Scientist: The target is a DUF3486 family protein from Alcanivoracaceae, possibly a single domain of it, with this sequence: MGYPVIIASPLLDEATVMGRRNFAVNLSDDQREELNKRIDDGAETLDELLAWLRRGKDPDFVSRSALGRYVHKRRARTRALESLAETAALPDEGGRSEALDLMMELATLRVKEARILDRLRELGVL

The starting minibinder is: GFEEAFEVLFKILADDFKEEFEAIPEENSEARRELAEEFAEIMRQFGKFYEKFRALVEKKRAAQ

Folding the sequences together gives this model.
């Protein structure tokens, strides 16, 4: 950081550090989708993901701990969603259509959630 | 079970919202309030979804 006057606002400095913790807001949609795909594939270690993500970027773009929290959170979310899908898929004669309706509702709610989080990230960068 | 999965999802959602909300400059107070209200509504809808999901599971268990 070459501008120490910004440090006269310690909250701004913390926001910059938290911005590195929130590196995902600075990823393009394509980069975020690729990161998520690599995490979901599970073939890469945290260090391999970190090296890939830092390619062509400032090493301070993302810390190992920030990426680790992102990866852990995504895997926990994926496992939770898979658990719900498995539970809903349990067979019964009258419940299959209802289960499909609920899974479609969940997908809609997830889209709405993502949009709100994107708007919050945009405001936090400003 | 599924109850634990919902707890994980709700905690992740709440933590993400809090982190991003606290990063918004205070001068954007109306935008912060509007988005907080939208998030509260989404959380309410997830709660209703949870109740529907629980009802489906109970229905499946009773049919066995």
């Amino acid at each position: 950081m070459g501008y120490p006057v910004i440090i006269a606002s310690p909250l701004l400095d913390e926001a910059t550090v938290m911005g590195r913790r929130n590196f995902a807001v600075n990823l393009s949609d394509d980069q975020r989708e690729e990161l998520n795909k690599r995490i979901d594939d599970g073939a890469e270690t945290l260090d391999e993901l970190l090296a890939w993500l830092r390619r062509g970027k400032d090493p301070d773009f993302v810390s190992r701990s920030a990426l680790g929290r992102y990866v852990h959170k995504r895997r926990a979310r994926t496992r939770a969603l898979e658990s719900l899908a498995e539970t809903a898929a349990l067979p019964d004669e009258g419940g299959r259509s209802e289960a499909l309706d609920l899974m479609m509702e969940l997908a809609t709610l997830r889209v709405k959630e993502a949009r709100i989080l994107d708007r919050l990230r945009e405001l936090g960068v400003l | 079970g599924f109850e634990e999965a919902f707890e994980v999802l709700f905690k992740i959602l709440a933590d993400d919202f809090k982190e991003e909300f606290e990063a918004i400059p205070e001068e954007n107070s109306e935008a912060r309030r509007e988005l907080a209200e939208e998030f509260a509504e989404i959380m309410r809808q997830f709660g209703k979804f949870y109740e529907k999901f629980r009802a489906l599971v109970e229905k499946k268990r009773a049919a066995q």

Colleague: All structures and effects here come from computation, not from experiment.

Scientist: Is the binder with Leu13Met + Asp15Glu + Glu38Gln better, worse or the same as the starting design?

Colleague: Better, by prediction, so all three edits carry forward. In the binder's first helix, Met13 meets the target's Glu113 as leucine did, and Glu15 grazes its Lys73, where aspartate had no steady contact. In the second helix, Gln38 stays against the target's Ile116 and trades a salt bridge to Arg119 for a hydrogen bond. The edits come together, so none can take the credit.

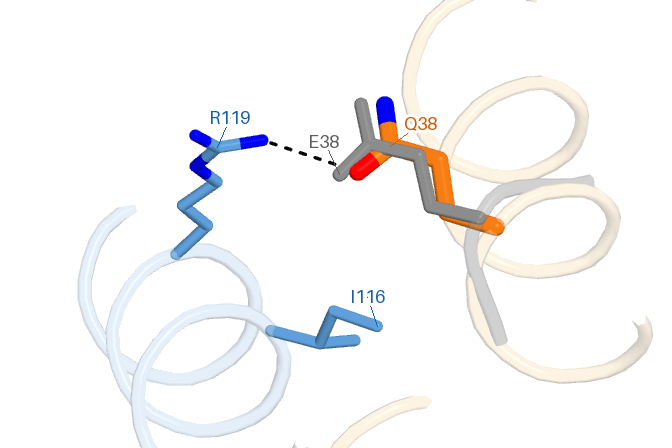
Glu38Gln beside the target's Ile116 and Arg119, with the old side chain in gray, the new one in orange and target residues in blue. Each close-up shows one of several predicted models, with close polar atoms joined by dashes; the description keeps to bonds found in a majority of the models.

Scientist: Does Asp16Glu + Phe46Tyr + Lys52Ile make it bind better?

Colleague: No, it is predicted to bind far worse, and the variant cannot be placed reliably on the target. Before the edits, Asp16 forms salt bridges with the target's Lys73 and Arg77, Phe46 rests on its Leu106 and Leu109, and Lys52 pairs with its Glu105. A longer acid, a hydroxyl among leucines or a lost charge could each be responsible.

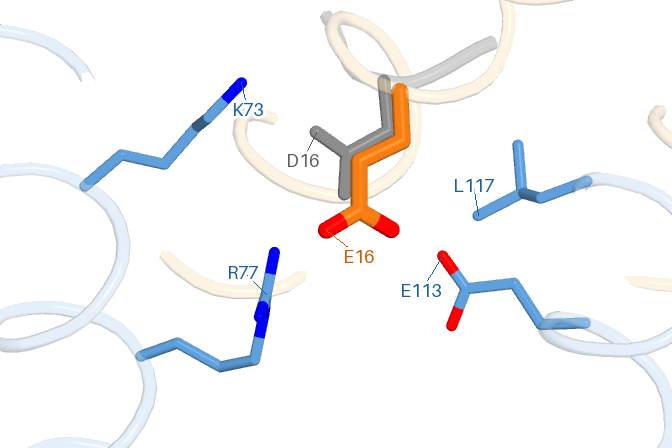
Asp16Glu, laid onto the earlier design's pose, with the target's Lys73, Arg77, Glu113 and Leu117.

Scientist: True or false: compared with the best design so far, Leu56Phe changes binding very little.

Colleague: False; predicted binding improves, and Phe56 is kept. Late in the second helix, leucine touches the target's Glu98, Ala99 and Leu102. The ring retains these and also reaches Ala88. Alanines leave room for a large neighbour, so phenylalanine probably fills this nonpolar space more completely.

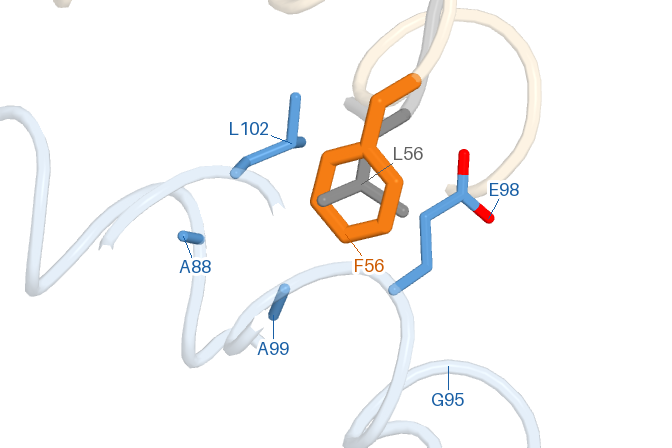
Leu56Phe among the target's Ala88, Gly95, Glu98, Ala99 and Leu102.

Scientist: Where does Asp16Phe belong: stronger binder, weaker binder or no change?

Colleague: A much weaker binder, as modelled. The ring still touches the target's Leu117, but the salt bridges to Lys73 and Arg77 vanish. The binder shifts, and its Phe17 and Ile24 come away from the target's Leu120. A bulky nonpolar group seems to fit poorly among these charged side chains.

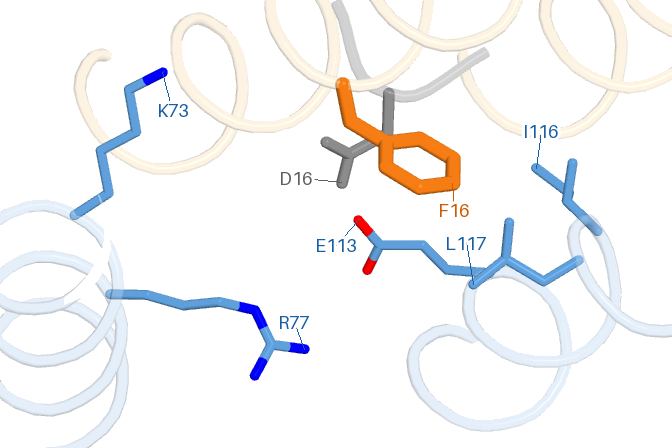
Asp16Phe with the target's Lys73, Arg77, Glu113, Ile116 and Leu117.

Scientist: In which direction does Lys52Arg + Phe53Met + Lys60Gln push binding?

Colleague: Sharply downward, in the prediction. Arg52 preserves the salt bridge to the target's Glu105. Met53 keeps the target's Thr87 and Ala88 but exchanges Leu84 for Leu102. Gln60 only brushes the target's loop, losing lysine's hydrogen bonds to the backbone of Ala88 and Leu90. The changes at 53 and 60 look the likelier causes, though neither is isolated.

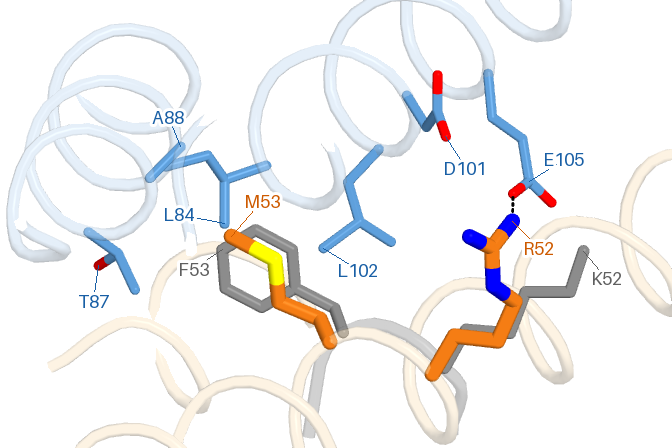
Phe53Met and Lys52Arg near the target's Leu84, Thr87, Ala88, Leu102 and Glu105.

Scientist: Does Gln45Glu leave affinity intact?

Colleague: Yes, predicted affinity is about the same, and the edit is not adopted. This second-helix residue still lies against the target's Leu109, and its hydrogen bond to Lys112 becomes a salt bridge. The added attraction may be offset by the cost of drawing a charge out of water.

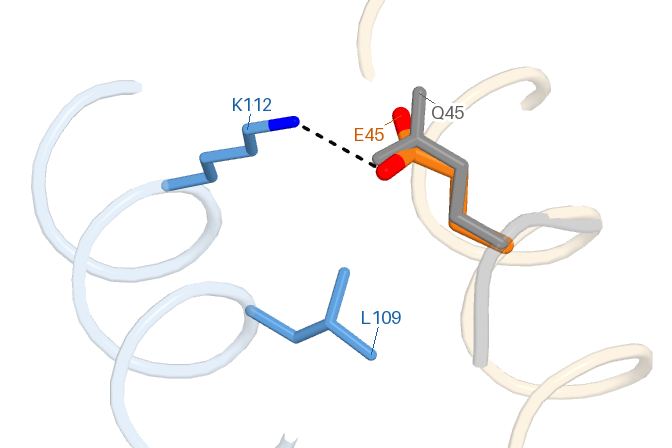
Gln45Glu beside the target's Leu109 and Lys112.

Scientist: Is Glu20Gln better, worse or the same as the best design so far?

Colleague: Far worse, by prediction. Late in the first helix, Glu20 lies against the target's Leu120 and forms a salt bridge with Arg121. Glutamine loses both and touches Leu117 instead, while the binder's Phe17, Ile24 and Leu35 each lose a nearby contact. The two side chains are similar in shape, so the charge probably anchors this end of the interface.

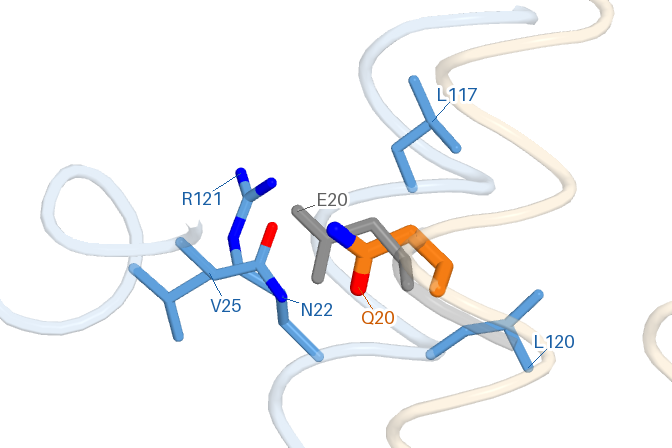
Glu20Gln with the target's Leu117, Leu120 and Arg121.

Scientist: Does Phe49Asp improve binding?

Colleague: No, computed binding is far worse, with no dependable arrangement of the complex. From the second helix, Phe49 covers the target's Leu102, Glu105, Leu106 and Leu109. Aspartate would remove that cover and put a negative charge among leucines and beside a glutamate, which plausibly explains the loss.

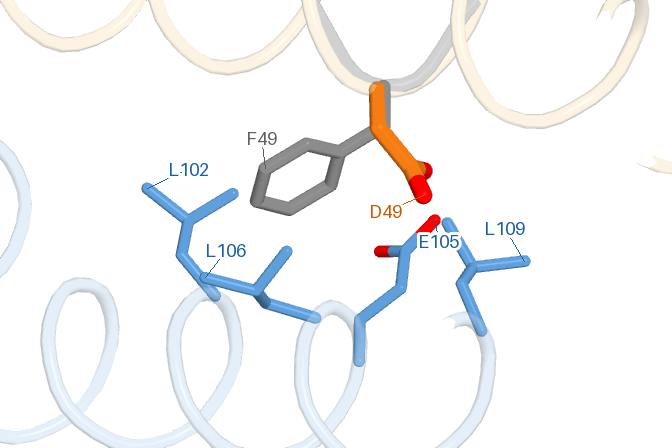
Phe49Asp, laid onto the earlier design's pose, with the target's Leu102, Glu105, Leu106 and Leu109.

Scientist: True or false: Ala5Asn + Glu22Asp + Phe49Val makes little difference.

Colleague: False; predicted binding deteriorates greatly. Asn5 touches the target's Ala80 and Leu84 as alanine did, and the binder's position 22 has no lasting contact either way. Val49 retains only the target's Leu109. Together with the previous trial, this suggests that position 49 needs bulk as well as nonpolar character, although a polar Asn5 could also hurt.

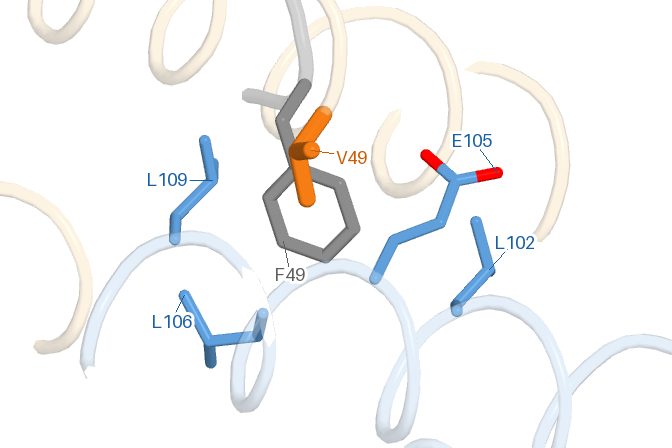
Phe49Val with the target's Leu102, Glu105, Leu106 and Leu109.

Scientist: How would you sort Phe46Thr: stronger, weaker or unchanged?

Colleague: Much weaker, as predicted, and its placement on the target becomes uncertain. Phe46 sits a helical turn from the binder's Phe49, against the target's Leu106, Leu109 and Arg110. Threonine is short and partly polar, and probably cannot cover that surface. The earlier variant carrying Tyr46 also fared badly, though it had other edits.

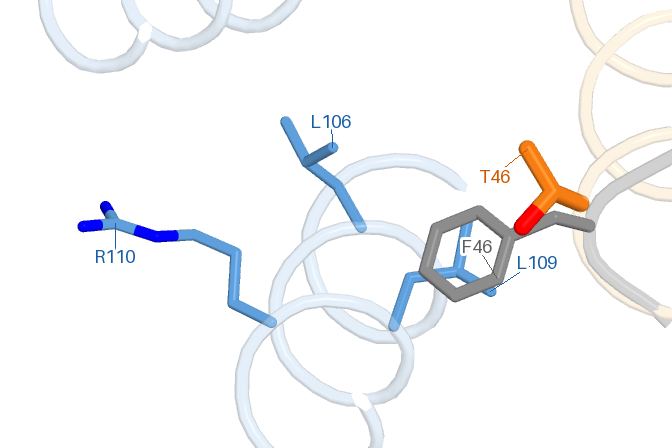
Phe46Thr with the target's Leu106, Leu109 and Arg110.

Scientist: Which way does Lys59Arg move binding?

Colleague: Nowhere much; predicted binding stays put, and lysine remains. Near the end of the second helix, either side chain forms a salt bridge with the target's Glu98, so either positive group appears to serve.

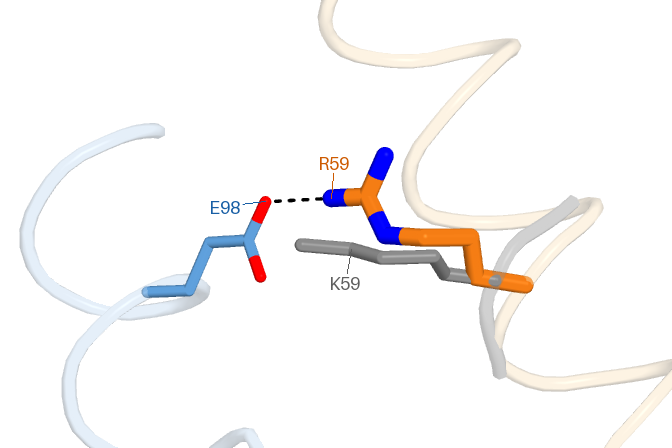
Lys59Arg beside the target's Glu98.

Scientist: Is affinity unchanged by Ile42Leu?

Colleague: No, predicted affinity increases, and Leu42 joins the best design so far. Isoleucine touches the target's Lys112 and Ile116, while leucine also reaches Leu109 and Glu113. Nearby, the binder's Phe17 gains the target's Ile116 and its Phe21 gains Leu120, though its Gln45 leaves Leu109. Leucine has the same size but branches farther from the backbone, which probably fits this stretch of target helix better.

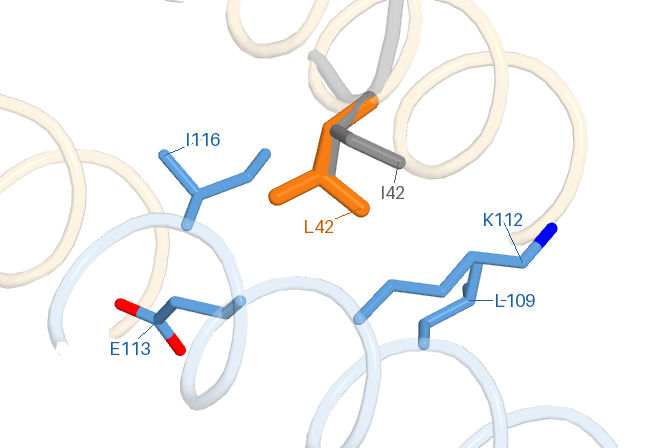
Ile42Leu among the target's Leu109, Lys112, Glu113 and Ile116.

Scientist: Does Val8Thr + Ala23Glu + Asn28Leu come out better, worse or the same?

Colleague: About the same in the prediction, so none is kept. Thr8 resembles valine in shape and still meets the target's Ala76 and Ala80. The binder's positions 23 and 28 only skim the target before and after, near Gly124 and Leu123 respectively, which may explain the tolerance.

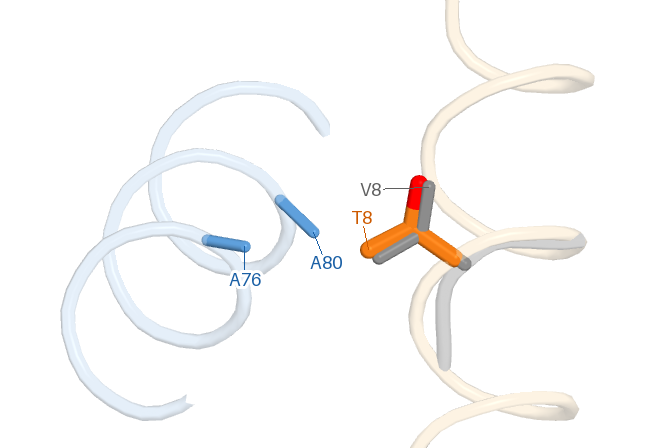
Val8Thr beside the target's Ala76 and Ala80.

Scientist: Does Ile24Val make it bind better?

Colleague: No, modelled binding stays about the same, and isoleucine remains. In the loop between the binder's helices, the shorter valine keeps the target's Leu123 but loses Leu120. New contacts may compensate: the binder's Pro25 meets the target's Gly124, and its Asn28 hydrogen-bonds to the backbone of Leu123.

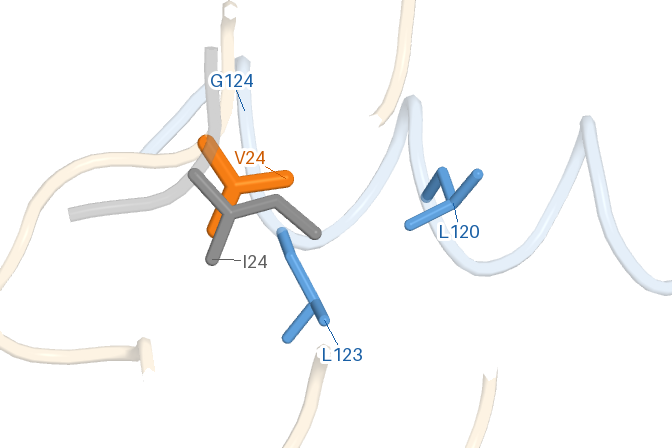
Ile24Val near the target's Leu120, Leu123 and Gly124.

Scientist: True or false: Ala14Lys + Asp16Asn + Gln45Glu changes binding very little.

Colleague: True, as computed, and the edits are not carried forward. The binder's position 14 makes no steady contact either way, and Glu45 again pairs with the target's Lys112. Asn16 gives up both salt bridges, but hydrogen-bonds to the target's Lys73, stays against Leu117 and no longer holds a negative charge near Glu113. Unless the other edits mask a loss, small size and polarity seem to matter more at position 16 than charge.

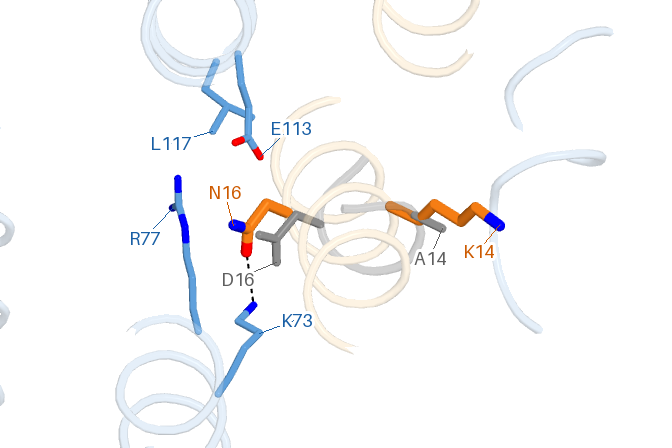
Asp16Asn and Ala14Lys, shown with the target's Lys73, Arg77, Glu113 and Leu117.

Scientist: Is Phe2Gln + Leu42Ala + Phe53Asn a stronger binder, a weaker one or no different?

Colleague: Far weaker, by prediction, with no trustworthy model of the complex. Before the edits, Phe2 touches the target's Thr87, Leu42 lies along its helix from Leu109 to Ile116, and Phe53 covers its Leu84, Thr87 and Ala88. Every replacement removes nonpolar surface, but their shares of the loss cannot be separated.

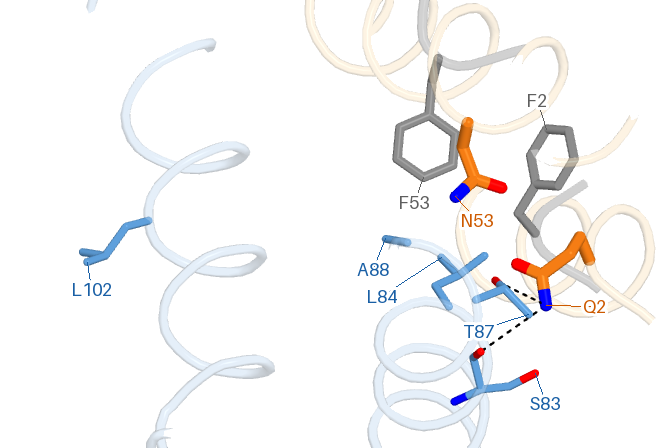
Phe2Gln and Phe53Asn near the target's Ser83, Leu84, Thr87, Ala88 and Leu102.

Scientist: Which design is best overall?

Colleague: The one carrying Leu13Met + Asp15Glu + Glu38Gln + Ile42Leu + Leu56Phe. It is predicted to bind far better than the start, with a confidently modelled interface: GFEEAFEVLFKIMAEDFKEEFEAIPEENSEARRELAEQFAELMRQFGKFYEKFRAFVEKKRAAQ

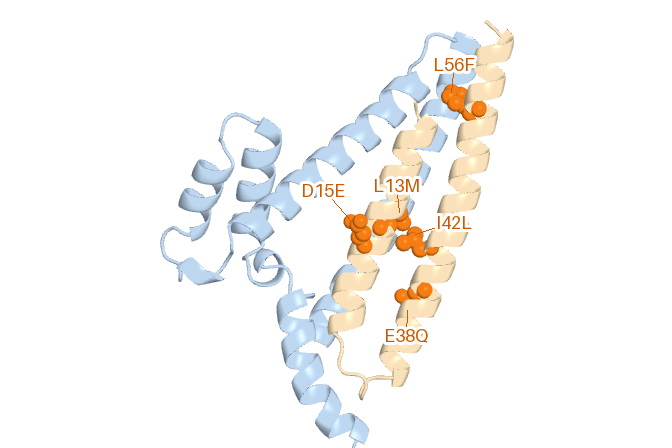
The final complex, with the target in pale blue, the binder in pale orange and side chains that differ from the start as orange spheres.

Scientist: What does this target want from a binder?

Colleague: The predictions favor large nonpolar side chains along the binder's second helix. Leu42 fits between the target's Leu109 and Ile116, Phe46 and Phe49 cover its leucines from 102 to 109, and Phe56 fills the space by its Ala88 and Ala99. The binder's Phe53 and Lys60 look worth keeping, though they change only alongside other edits.

On the first helix, the predictions favor a negative charge at position 20, facing the target's Arg121, and a small polar residue, aspartate or apparently asparagine, at 16, facing its Lys73. Conservative swaps at the binder's 24, 45 and 59 make little predicted difference. The changes to avoid are shrinking the rings at 46 and 49 or replacing them with polar groups, neutralizing Glu20, and putting nonpolar bulk at 16.